# Designing a minibinder against CinA

The target is the bacterial damage-inducible protein CinA.

Target sequence: MIDLIQEIGDNLKSQNMMISTAESLTGGLLSSKFCEIPGSSEWFAGGMICYKNEIKEMLGVEKSFIETNGVVNCKTAYALAKNIALKFNTEIGVSLTGIAGPSTDLKNTPIGTVHIGFYSEEDSECRKFCFSGTRNQIREKSVKEAINMILNKIK

Starting binder: QLEFDKYELKDGIVTVSFLSRKKGKRRITINAPAKHFTEEEKEMVLEFAPEEYKEEIEELFNQ

Modelled complex:
Amino acid sequence: MIDLIQEIGDNLKSQNMMISTAESLTGGLLSSKFCEIPGSSEWFAGGMICYKNEIKEMLGVEKSFIETNGVVNCKTAYALAKNIALKFNTEIGVSLTGIAGPSTDLKNTPIGTVHIGFYSEEDSECRKFCFSGTRNQIREKSVKEAINMILNKIK
Amino acid sequence: QLEFDKYELKDGIVTVSFLSRKKGKRRITINAPAKHFTEEEKEMVLEFAPEEYKEEIEELFNQ
């Protein structure tokens, strides 16, 4: 995993691009992995832990949309990724929202459902995953897939 | 206006992607067992899937 994150950093630096993060279920774990790389401030601007719905609202997810649809969906993932990039003035934004368990949301979304958003001006994607495992295993798998998704988009 | 991009079945995991080309490239990808697709997701897949995949996908969704 360290090798893939180093490759992300090398590619972003070579392209003069910065990345920012909006993390819900992962609680900052992706951002922490970026910070393990010496010199990561050259390509990682920072992020927000948008754990409660109020913080997602601060990142531009409409309160009425959350009340109707919840926060575990592609529209939320897109909005979080786009708006963190705009807020931190980075070319790339990445978001993670989902159900790590052991409890779930009011829509009874299956535990392990995770949406990962990638935003850039020219290219964006939301990917839905259904992971198995413990709460922390789901969080770790989410970070791993976010790293893979980022690397596939930028190289 | 979504266009079908990709269908793959590997080790019980369905991967389906759709592409919008309005302003920049925007993709939606679902990577999950067939039973974890919502009814809305199933309808979207069957509406836009090429005919060559439709029977296979319908069988997966009806299991």
């Amino acid at each position: 995993m360290i090798d893939l994150i180093q490759e992300i950093g090398d590619n972003l630096k070579s392209q003069n691009m910065m990345i920012s993060t909006a993390e819900s279920l992962t609680g900052g774990l992706l951002s922490s992995k970026f910070c393990e790389i010496p010199g990561s401030s050259e390509w990682f601007a920072g992020g927000m832990i948008c754990y409660k719905n109020e913080i997602k609202e601060m990142l531009g997810v409409e309160k009425s949309f959350i009340e109707t649809n919840g926060v575990v969906n592609c529209k939320t993932a897109y909005a979080l990724a786009k708006n963190i990039a705009l807020k931190f003035n980075t070319e790339i934004g990445v978001s993670l929202t989902g159900i790590a368990g052991p409890s779930t949301d009011l829509k009874n979304t299956p535990i392990g459902t995770v949406h990962i958003g990638f935003y850039s001006e020219e290219d964006s994607e939301c990917r839905k995953f259904c992971f198995s495992g413990t709460r922390n295993q789901i969080r770790e798998k989410s970070v791993k897939e976010a790293i893979n998704m980022i690397l596939n988009k930028i190289k | 206006q979504l266009e079908f991009d990709k269908y793959e079945l590997k080790d019980g995991i369905v991967t389906v992607s759709f592409l919008s080309r309005k302003k920049g490239k925007r993709r939606i990808t679902i990577n999950a067992p067939a039973k974890h697709f919502t009814e809305e997701e199933k309808e979207m897949v069957l509406e836009f899937a090429p005919e060559e995949y439709k029977e296979e996908i319908e069988e997966l969704f009806n299991q």

All structures and effects here are computed, with each outcome coming from a comparison of predicted interfaces rather than from a measurement.

## The binder's third strand

Round 1 tries N31G, which is predicted to underperform the starting design by a wide margin. Binder N31 sits on the third strand, where it makes a backbone hydrogen bond with target K128 and packs against target F129. With glycine there, the model finds no reliable way to seat the binder. Glycine can still make backbone hydrogen bonds, so the likely costs are the lost packing and a floppier strand. N31 stays.

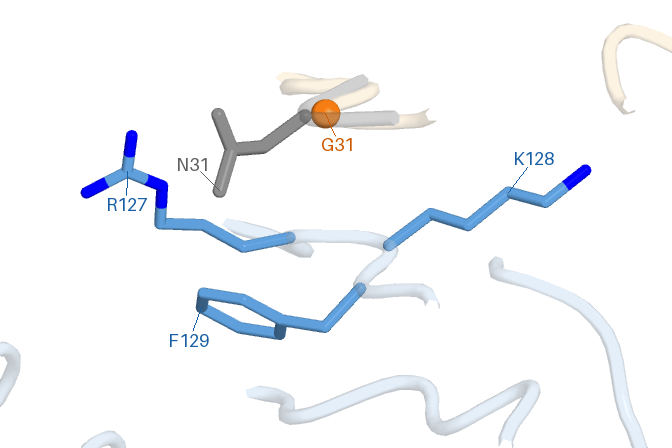
N31G near target R127, K128 and F129, with the old side chain in gray, the new one in orange and target residues in blue. Throughout, dashed lines are the polar contacts of just the one model drawn; only those that persist from model to model count as bonds in the text.

Round 2 is R26L, and the predicted call is much better. On the same strand, the arginine packs only against target Y78, while leucine keeps that contact and adds target S124 and E125. A compact, nonpolar side chain probably fits beside the tyrosine ring more snugly than a long, charged one. The gain comes even though binder K25 loses its backbone hydrogen bond with target E122. L26 is carried forward.

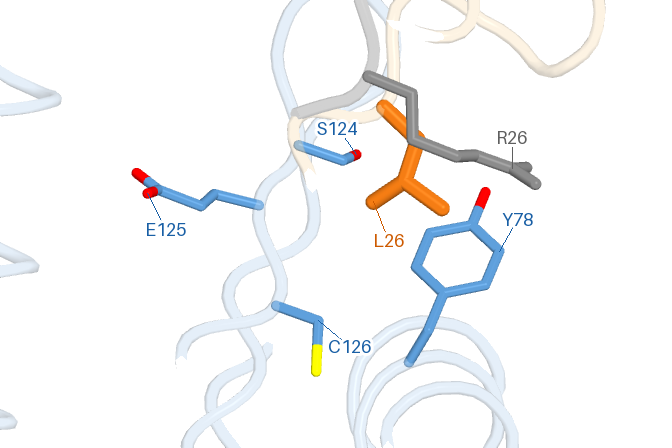
R26L beside target Y78, S124, E125 and C126.

In round 3, the modelled grip of the T29W variant on the target tightens. The threonine hydrogen bonds to target E125 and packs against R127. Tryptophan gives up that hydrogen bond, keeps R127 and reaches target F129, while the backbone pairing with target C126 and K128 holds. My reading is that a broad aromatic ring covering this face of the target strand is worth more than one small polar contact. W29 joins L26 in the best design so far.

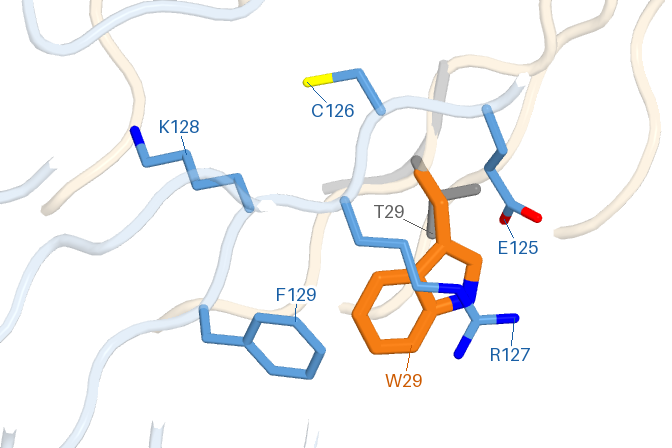
T29W along the target strand from E125 to F129.

Round 4 brings I30L, which lowers predicted binding. Both side chains pack against target K128, so the visible differences lie elsewhere. Binder W29 trades target F129 for E125, and binder R27 is no longer close to the like charge of target K153. Isoleucine branches at its beta carbon, a shape that favors strands, and it may hold this stretch in a better position than leucine does. I30 stays.

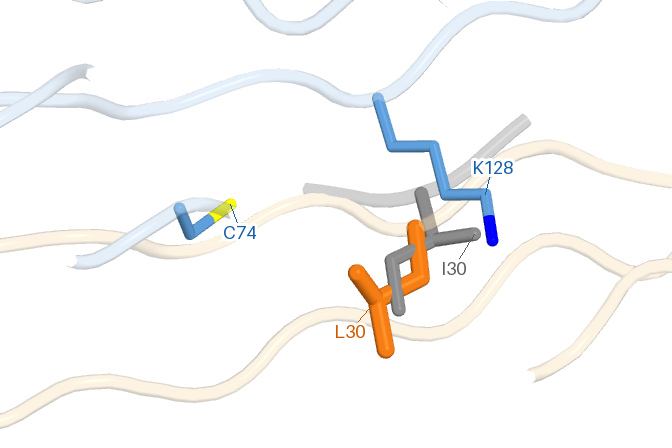
I30L with target C74 and K128.

## The third strand and the loop after it

In round 5, what F37E does to predicted binding is weaken it sharply. Binder F37 lies in the loop after the third strand and only grazes target K128. Glutamate might look like a natural partner for that lysine, yet the variant has no convincing docked arrangement. So slight a contact can hardly explain the loss. The phenylalanine may instead support the binder's own fold, a job that a charged side chain would do poorly. F37 is kept.

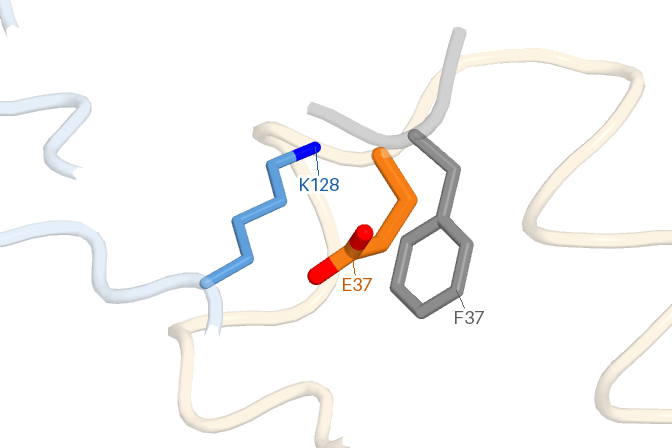
F37E near target K128.

When A32E is introduced into the best design so far in round 6, modelled binding is greatly weakened. Binder A32, at the end of the third strand, just brushes target C130. With glutamate, the model cannot settle on a bound position. There may be too little room for a longer side chain, or no partner to offset its charge, but this substitution cannot separate the two explanations. Alanine remains.

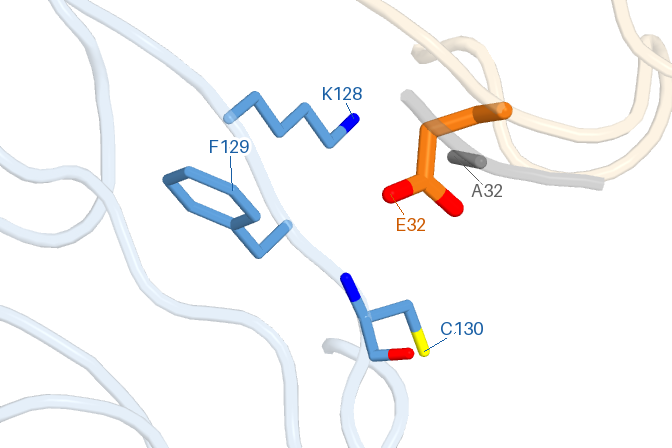
A32E beside target K128, F129 and C130.

Round 7 tests I28F, and the prediction puts it far behind the best design so far. Binder I28 packs against C74 in a target helix, and phenylalanine does too. Meanwhile binder W29 swaps target F129 for E125, and binder R27 moves away from target K153, the same changes seen with I30L. The ring adds bulk without finding a new partner, and it plausibly nudges the strand out of its preferred position. I28 stays.

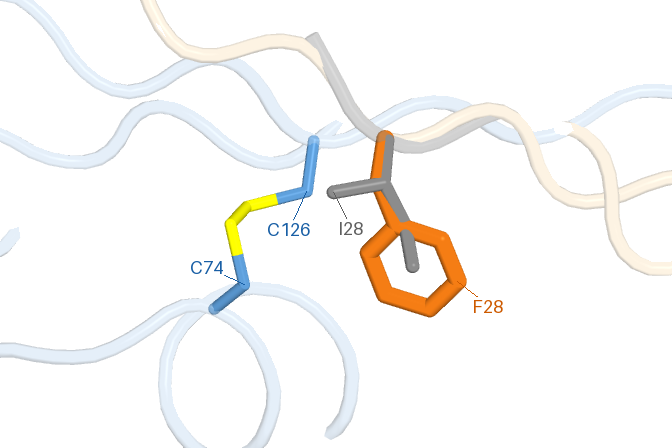
I28F with target C74 and C126.

Round 8 is F37Y, and the computed call is much worse. Tyrosine, like phenylalanine, only skims target K128. Elsewhere, binder K25 regains its backbone bond with target E122, and binder N31 gains a hydrogen bond to the backbone of K128. However, binder R27 loses its packing on target E125 and its closeness to K153, and W29 shifts from F129 to E125.

These mixed changes don't clearly explain the drop. Both replacements for F37 add polarity, which would be costly if the ring is tucked into the binder's core. F37 is retained.

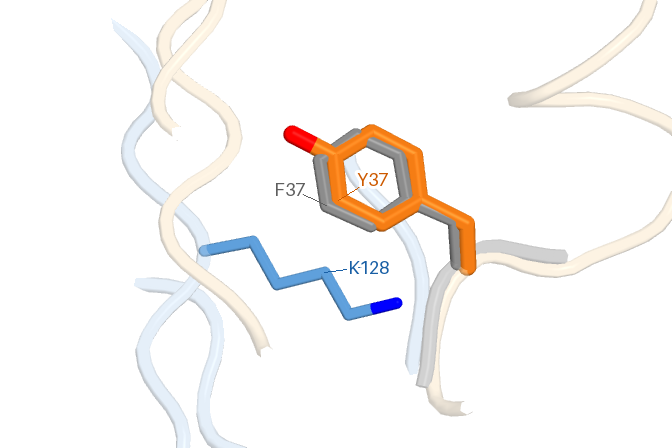
F37Y next to target K128.

## Around target K128, C74 and C130

In round 9, the predicted grip of the E41M variant loosens drastically. E41 reaches from the binder's first helix to pack against target K128 and form a salt bridge with it. Methionine offers a similarly long, flexible side chain but no charge, and the model no longer places the binder with any confidence. That suggests the charge pairing is an important anchor, which nonpolar packing cannot replace. E41 stays.

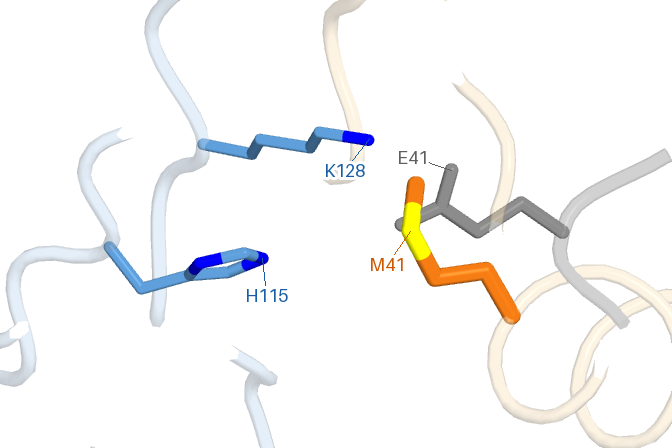
E41M near target H115 and K128.

Round 10 tries I28V, which lowers modelled binding. Valine still packs against target C74, and no other contact changes, so the contacts alone don't explain the result. Valine keeps the beta branch but is one carbon smaller and may fill the space less completely. With phenylalanine doing worse still, this position appears to have a narrow size preference. Isoleucine is kept.

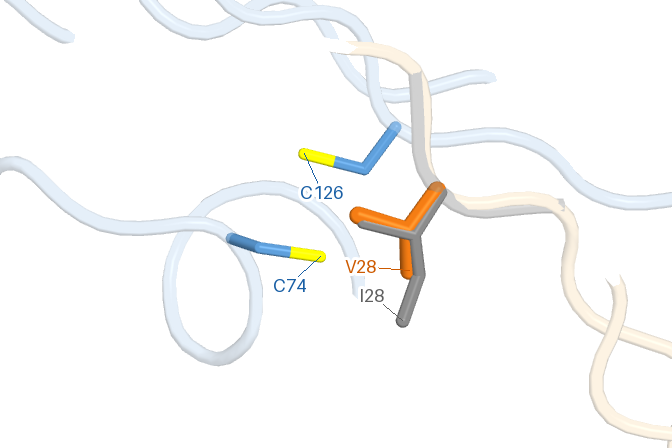
I28V beside target C74 and C126.

In round 11, E41D is predicted to weaken binding severely. Aspartate preserves the negative charge that glutamate presents to target K128, but on a side chain one carbon shorter, and again no dependable complex emerges. Taken with E41M, this suggests that the position needs both charge and reach. Aspartate is also less comfortable in a helix, which could add to the cost. E41 remains.

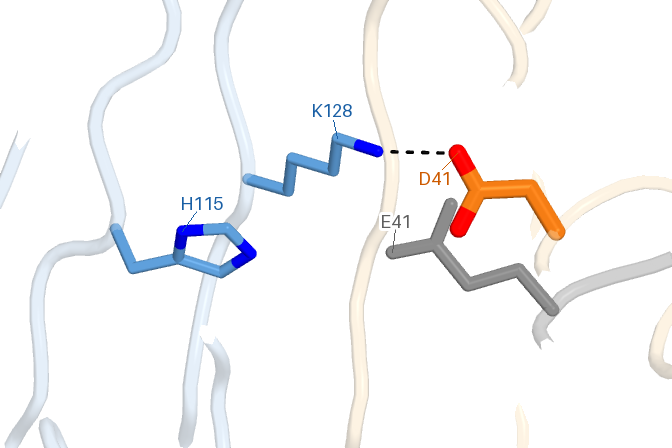
E41D with target H115 and K128.

When H36A goes into the best design so far in round 12, computed binding falls steeply. This binder loop histidine packs against target P110 and C130, and hydrogen bonds to K128 through its backbone. Alanine keeps the hydrogen bond and the C130 contact but cannot reach P110. Binder R27 also loses its proximity to target K153. The ring probably matters because it spans two target loops or strand ends that a methyl group cannot bridge. H36 stays.

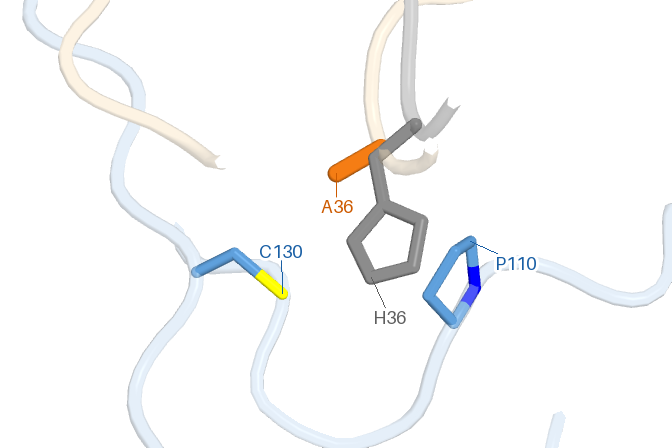
H36A near target P110 and C130.

Round 13 tests I30F, which is predicted to fall well short of the best design so far. Phenylalanine packs against target K128, as isoleucine does. Binder K25 recovers its backbone bond with target E122, and R27 moves away from target K153. Binder W29 leaves F129 to pack against E125 and hydrogen bond with it.

The extra hydrogen bonds evidently don't make a better interface. Both replacements for I30 lack its beta branch and both cost W29 its contact with F129, so I suspect isoleucine helps position its neighbor. I30 is kept.

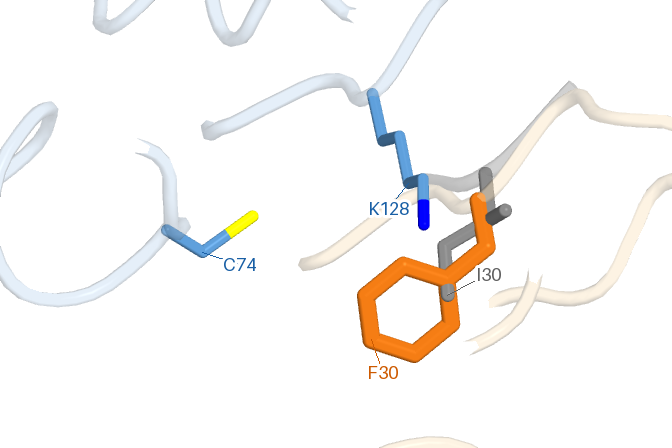
I30F beside target C74 and K128.

## The first strand and the pairing face

Round 14 is D5E, and the predicted call is better. Position 5 lies on the binder's first strand, and neither aspartate nor glutamate makes a lasting contact with the target. The change shows up at binder K25, which regains its backbone hydrogen bond with target E122 and now packs against D123 and forms a salt bridge with it. The effect is presumably indirect. Glutamate suits strands better than aspartate and may steady the binder's sheet, though the contacts don't show how this reaches K25. E5 is carried forward with L26 and W29.

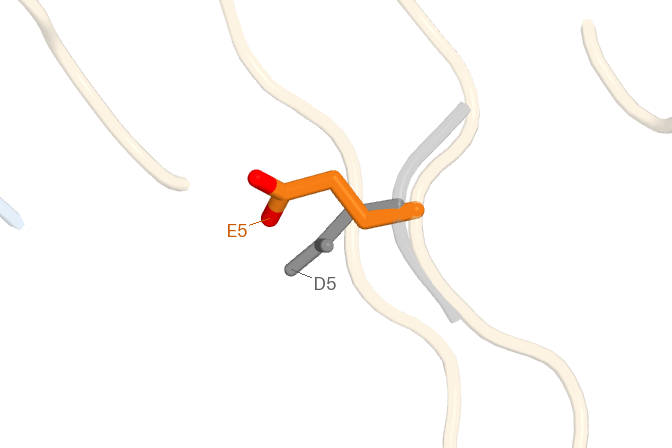
D5E on the binder, with no target residue close enough to be drawn.

Round 15 repeats F37Y with E5 present, and the modelled grip loosens greatly. Tyrosine again makes only glancing contact with target K128. Binder W29 gains packing on target E125, and N31 gains a hydrogen bond to the backbone of K128. But binder K25 loses its packing and salt bridge with target D123, and R27 loses its salt bridge with E125. A large drop on two backgrounds supports the idea that the added hydroxyl disturbs the binder's shape. F37 stays.

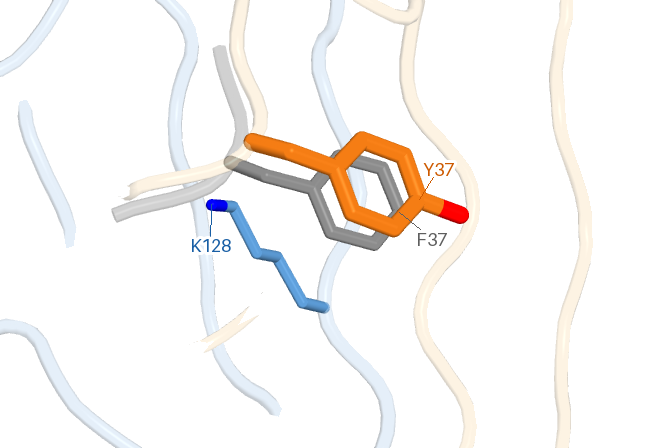
F37Y near target K128, on the design carrying E5.

Round 16 applies W29T, which lowers predicted binding. Threonine restores the hydrogen bond to target E125 and keeps both the backbone pairing and the packing on R127, but it loses F129. Binder K25 also lets go of target E122 and D123. The reversal agrees with round 3, again suggesting that aromatic coverage is worth more here than the small polar contact. W29 is retained.

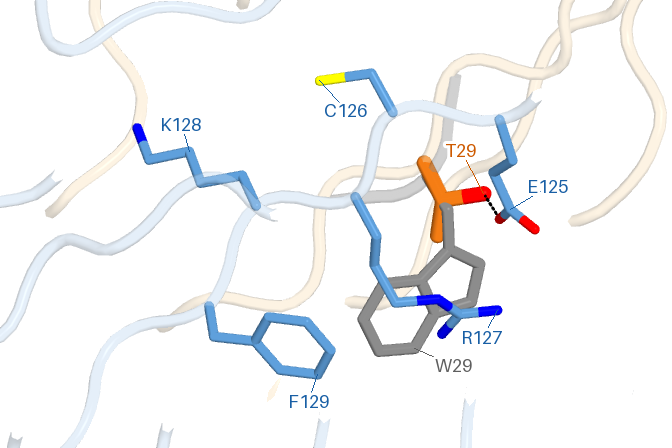
W29T against target E125, C126, R127, K128 and F129.

## What this target wants from a binder

The best design overall comes from round 14 and carries D5E, R26L and T29W. It is predicted to bind far better than the starting design, with a confidently modelled interface.

Final binder: QLEFEKYELKDGIVTVSFLSRKKGKLRIWINAPAKHFTEEEKEMVLEFAPEEYKEEIEELFNQ

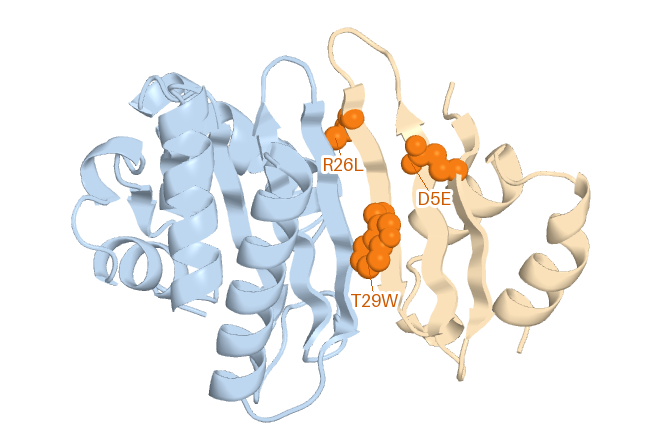
The whole final complex, with the target in pale blue, the binder in pale orange and the side chains that differ from the start as orange spheres.

The predictions favor a binder strand that pairs with the target's backbone, using K25, R27, W29 and N31 to run along target E122 to C130. On that strand, they favor a compact nonpolar leucine at 26 against target Y78 and a large aromatic at 29 over R127 and F129. Isoleucine is preferred at 28 and 30, against target C74 and K128, and asparagine does far better than glycine at 31.

Beyond the strand, the modelled interface relies on the ring of binder H36 reaching target P110 and on the long, acidic E41 pairing with K128. Binder K25 and R27 add salt bridges to target D123 and E125, although those two positions were never varied. Glutamate at 5 and phenylalanine at 37 are favored despite little or no target contact, probably for their effect on the binder's own structure.

The predictions argue against glutamate at 32, more polar side chains at 37, trimming H36 to alanine, and shortening or neutralizing E41. They also warn that seemingly conservative swaps at 28 and 30 can cost binding even when the same target residue is still touched.